User: The target is a cysteine hydrolase from Acidobacteriota: MRTRKHAQTRPSPVPVALLLIDVLTTFAFPDGDAILKGALGMRDALVKLKGRGRARAAGIPVLYVNDNFGDWRSEKEVLMGRCLEAKGGAFVRPLLPDSEDYFVLKPMHSGFYMTPLEVLLEHLQVETLILTGITSNSCLTVTAHDANMRGFDIYIPPDCSCARNAEEHAQALAQLEAMAGANLRPSGSLKLPELVRAAQVSQRGGVPARPRARKG
The starting design is this 93-residue minibinder: GEEELRREVKALRDKLEGYTDPAVIYPQEQVLELRYFFNLYKKLKKRNDGSEDSTARFNKFEKKFEERIKEARKNIDRVVKEVDKRGGKNARR
Where do they meet?

Expert: The binder's second helix runs from the target's W72–E75 loop, across its Y102–L105 strand, to a helix carrying P116, V119, L120 and H123. The binder's third helix also touches that target helix, and its first reaches target W72. All structures and outcomes here are computed predictions, untested by experiment.

User: The first step is L40M. How does it compare with the start?

Expert: It ranks far worse, with no confident pose. Binder L40, in the second helix, packs against target Y102, P116 and L120. Methionine is also hydrophobic, but longer and unbranched, so shape probably matters here. The start remains the working design.

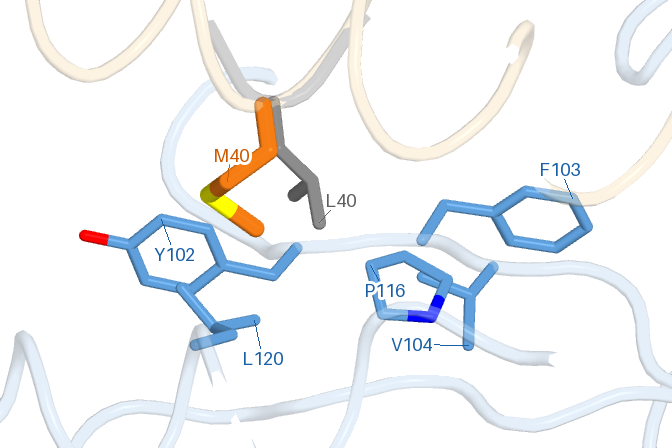
L40M overlaid on the earlier pose near target Y102, P116 and L120, with the old side chain gray, the new one orange and target residues blue. Here and below, any dashes link polar atoms that lie close in one sampled model; the text counts only contacts that most of the models share.

User: What about F37Y with R68E?

Expert: The pair ranks far worse and is dropped. Binder F37 rests on target P116 and V119, while binder R68, in the third helix, only grazes target T115 and V119. Either the added hydroxyl or the reversed charge could be responsible, and there is no reliable pose to consult.

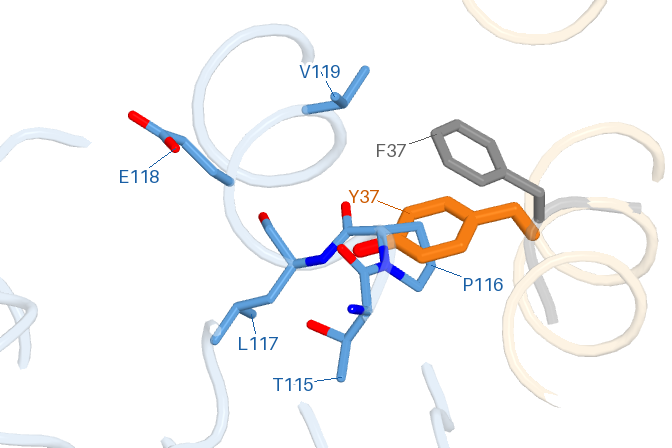
F37Y overlaid on the earlier pose, beside target P116 and V119.

User: And S51A with K60E?

Expert: This also ranks far worse, leaving the placement uncertain. Binder S51 is a loop residue without steady target contact, but third-helix K60 forms a salt bridge with target E122. Turning that attraction into repulsion is the likelier cause, though neither mutation is tested alone.

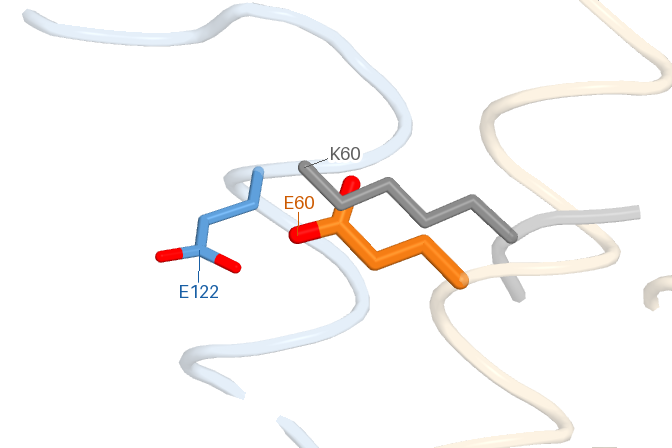
K60E beside target E122.

User: How do V31L and E33V fare together?

Expert: The ranking is about level, so neither is kept. In the binder's second helix, L31 loses the contact valine has with target W72, and position 33 trades target M114 and T115 for P107. Binder E29 picks up target W72 as R13 leaves it, so the rearrangements may offset each other.

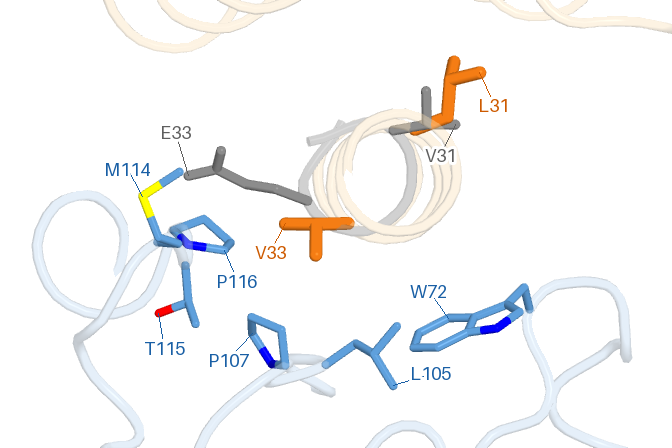
E33V and V31L near target W72, P107, M114 and T115.

User: What does F58Q do?

Expert: It ranks far worse, and the complex has no dependable pose. Binder F58 hardly reaches target H123, so direct contact explains little. Its ring may support the third helix within the binder's own fold, which polar glutamine would do poorly.

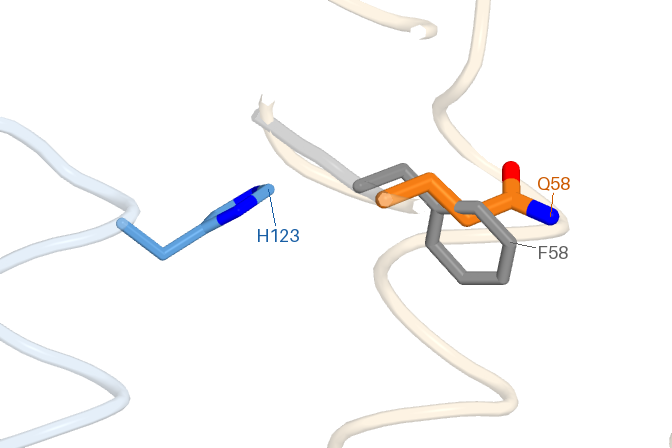
F58Q overlaid on the earlier pose, near target H123.

User: And F61K, on the same helix?

Expert: Again the design ranks far worse, with no clear placement. Binder F61 packs on target V119, and lysine presumably brings an unwelcome charge to that nonpolar contact.

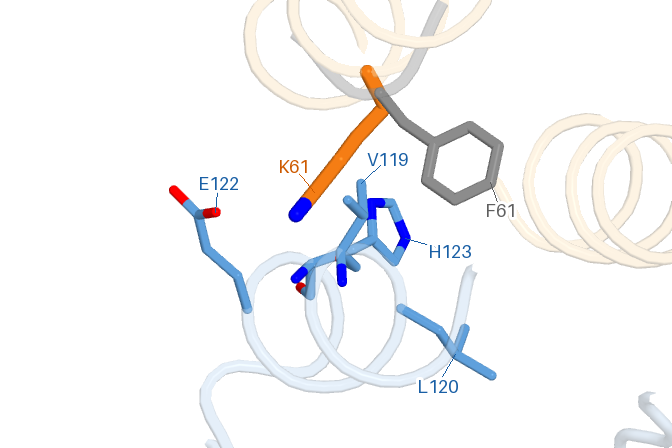
F61K overlaid on the earlier pose, near target V119, L120 and H123.

User: What about F61V?

Expert: Valine ranks far worse too, and gives no confident pose. Charge therefore cannot be the whole story. Both replacements remove a broad ring, which may be needed to cover target V119 or brace the binder's helices.

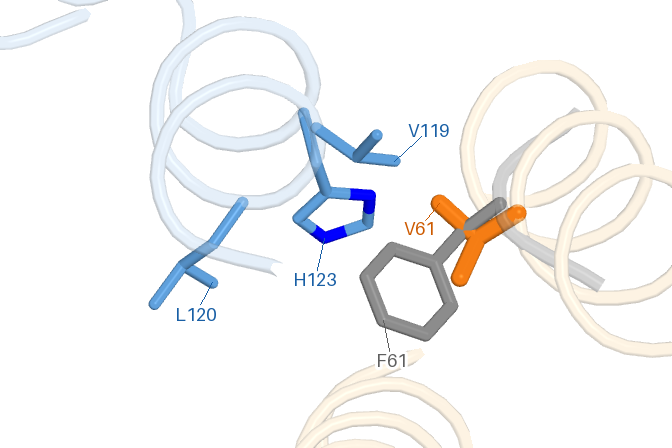
F61V overlaid on the earlier pose, near target V119, L120 and H123.

User: Next comes E17F with F58Q.

Expert: That combination ranks far worse, without a trustworthy pose. Phenylalanine cannot make the salt bridge from the binder's loop residue E17 to target R73. However, F58Q alone already causes such a drop, so this says little about position 17. The start is still the working design.

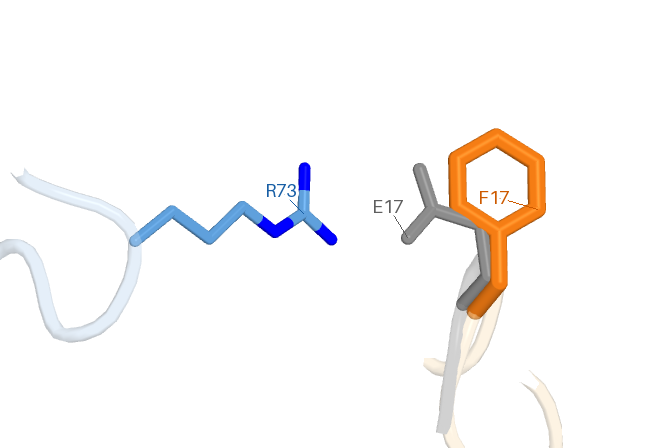
E17F overlaid on the earlier pose, beside target R73.

User: How about Q28K with R35K?

Expert: These rank better, and both enter the working design. In the second helix, binder K28 packs on target W72 as glutamine does. Binder K35 keeps arginine's salt bridge to target E75 and its hydrogen bond to the S74 backbone, but gives up those to the W72 and R73 backbones. Lysine may suit the face of the tryptophan ring, but the contacts do not explain the gain, and neither mutation is isolated.

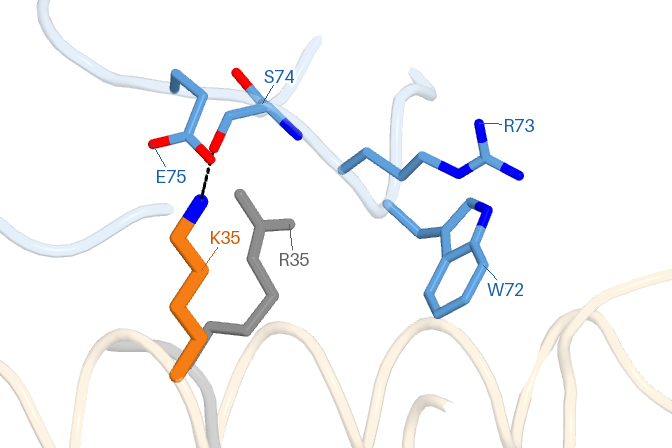
R35K beside target W72, R73, S74 and E75.

User: What happens with Y36E on that background?

Expert: It ranks better and is carried forward. Binder Y36, midway along the second helix, packs on target F103, V104 and L105 and hydrogen-bonds to the backbone of S74 and K76. Glutamate instead packs on target V104, L105 and P116 and hydrogen-bonds to the L105 backbone. A carboxylate can accept a bond from an exposed backbone NH, which may anchor the helix to the strand. Nearby, binder E29 gains a hydrogen bond to target Y113, and binder L32 shifts from target W72 to P107.

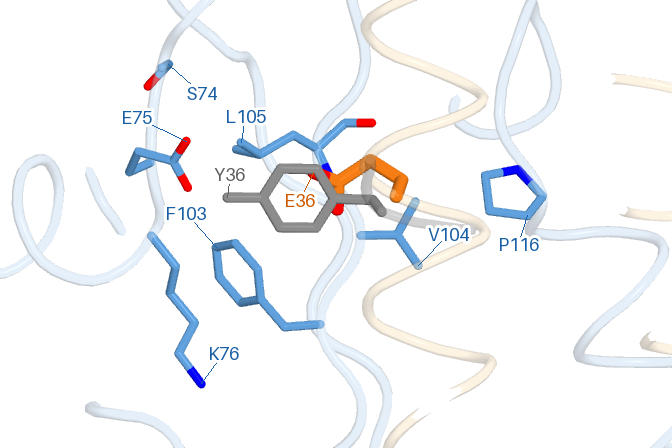
Y36E near target S74, K76, V104, L105 and P116.

User: And L32N with E36D?

Expert: There is little change in rank, and the working design stays. Binder N32 only brushes the target, whereas leucine packs on its N68 and P107. Binder D36 retains the bond to the target's L105 backbone, which suggests that either acid can serve.

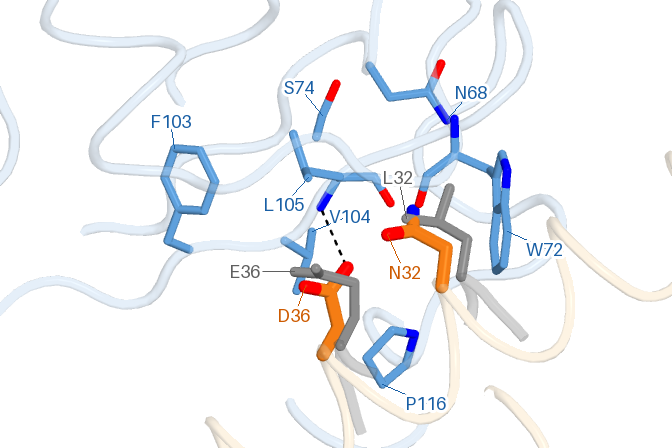
E36D and L32N near target N68, V104, L105 and P116.

User: What comes of R57F?

Expert: It ranks worse and is set aside. Binder R57, in the third helix, hydrogen-bonds to the target's H123 backbone and packs on Q125. Phenylalanine packs on both and has a backbone hydrogen bond to H123, but its side chain cannot donate one. This edge of the site seems to prefer a flexible polar residue.

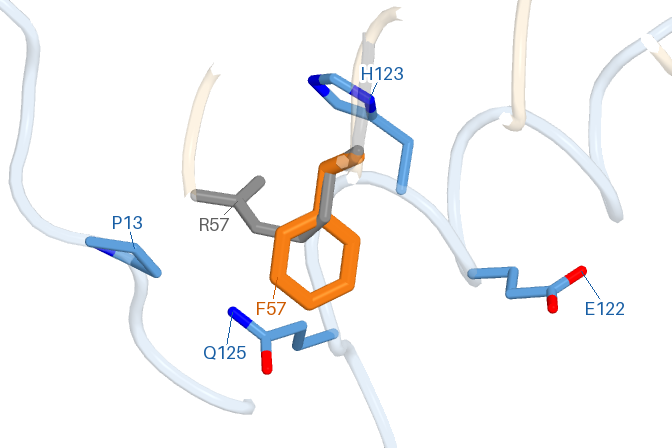
R57F beside target H123 and Q125.

User: How does E29D with K35M do?

Expert: The two designs rank about equally, so nothing changes. The shorter binder D29 loses the bond to target Y113 but packs on P107 and M114. Binder M35 forfeits the links to target S74 and E75. Those polar contacts appear dispensable, unless the mutations compensate for each other.

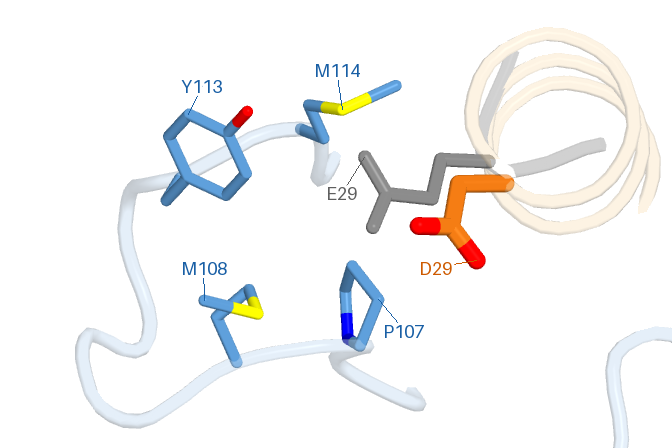
E29D near target P107, Y113 and M114.

User: And D49N?

Expert: It leaves the ranking much as it is and is not adopted. Binder D49, in the loop after the second helix, touches target R10, while neutral asparagine has no lasting contact. That peripheral contact probably contributes little.

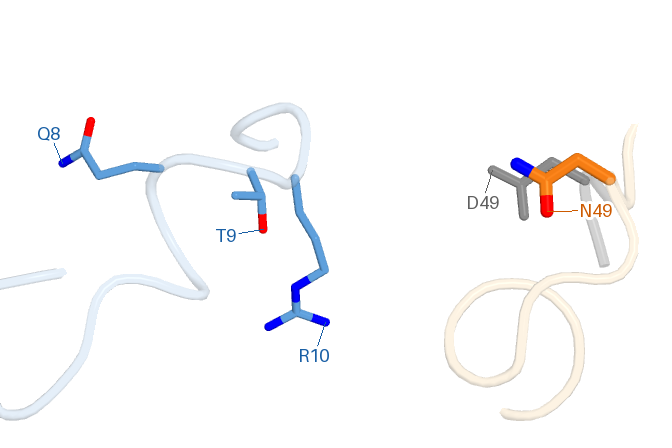
D49N near target Q8, T9 and R10.

User: What about K35N alone?

Expert: It ranks about even, and lysine stays. Binder N35 scarcely reaches target E75, losing both the salt bridge and the bond to the S74 backbone. As a single mutation, it is firmer evidence that the working design does not depend on them.

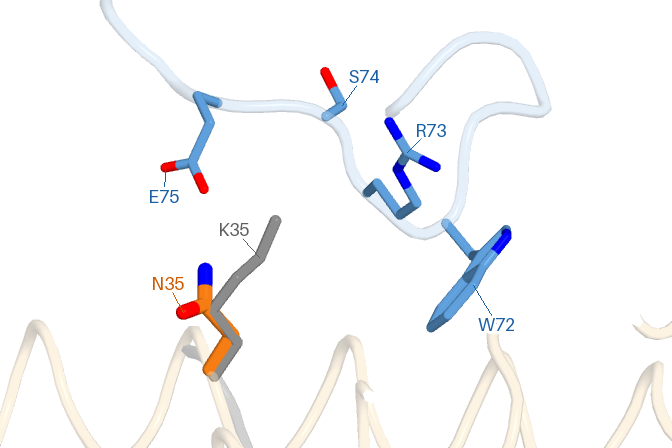
K35N beside target S74 and E75.

User: What do E17R and F37Y do together?

Expert: They make no real difference to the rank and are not kept. Binder R17 replaces the salt bridge to target R73 with neighboring positive charges, apparently at little cost. Binder Y37 still packs on target P116 and V119. That tolerance casts suspicion on R68E in the earlier pairing, although the working design has changed since then.

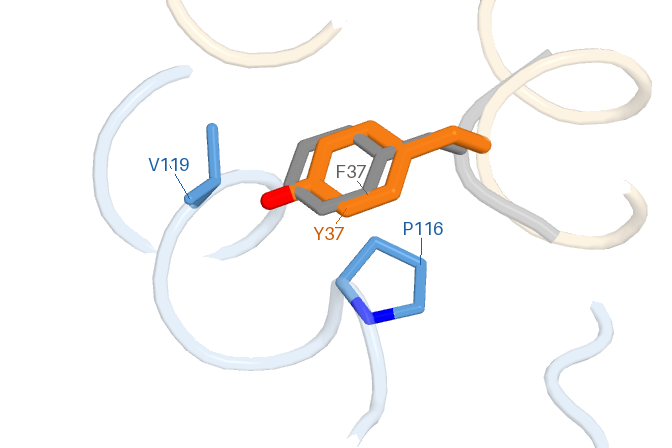
F37Y beside target P116 and V119.

User: And R13M with R68K?

Expert: The rank holds roughly steady, so the working design stands. In the first helix, binder M13 keeps arginine's packing on target W72 while shedding both its contact with R73 and their like-charge pairing, perhaps an even trade. Binder position 68 has no steady target contact with either side chain.

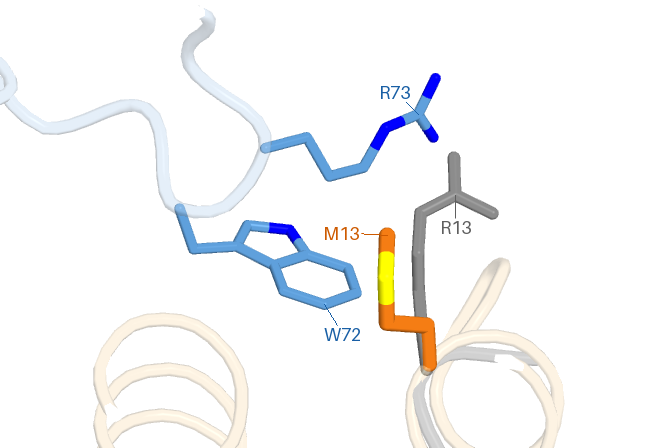
R13M beside target W72 and R73.

User: Which design is best overall?

Expert: The one carrying Q28K, R35K and Y36E, which ranks far better than the start and has a confidently predicted interface: GEEELRREVKALRDKLEGYTDPAVIYPKEQVLELKEFFNLYKKLKKRNDGSEDSTARFNKFEKKFEERIKEARKNIDRVVKEVDKRGGKNARR

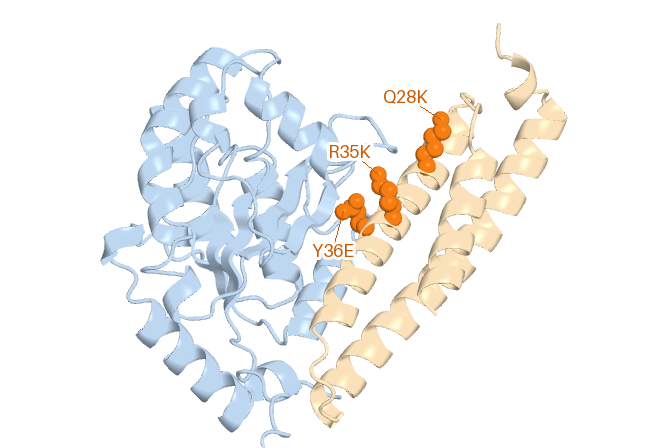
The final complex, with the target pale blue, the binder pale orange and the side chains changed from the start as orange spheres.

User: What does this target want from a binder?

Expert: The predictions favor a hydrophobic center over target P116, V119 and L120: leucine at binder position 40, phenylalanine at 61 and an aromatic ring at 37. Binder F58 also matters, probably for the fold. At binder position 36 they favor glutamate over tyrosine, bonding to the target's L105 backbone, and aspartate appears tolerable.

Around that center, they favor binder R57 against the end of the target helix at H123, probably K60 opposite target E122, and the K28 and K35 pair beside the target's W72 loop. Binder position 35 nevertheless accepts neutral residues, and 13, 17, 29, 31, 32, 33 and 49 seem permissive, though mostly tested in pairs.

The changes to avoid in the binder are methionine at 40, loss of the rings at 58 or 61, and phenylalanine at 57. Charge reversals at 60 and 68 are suspect too, although neither is tested alone.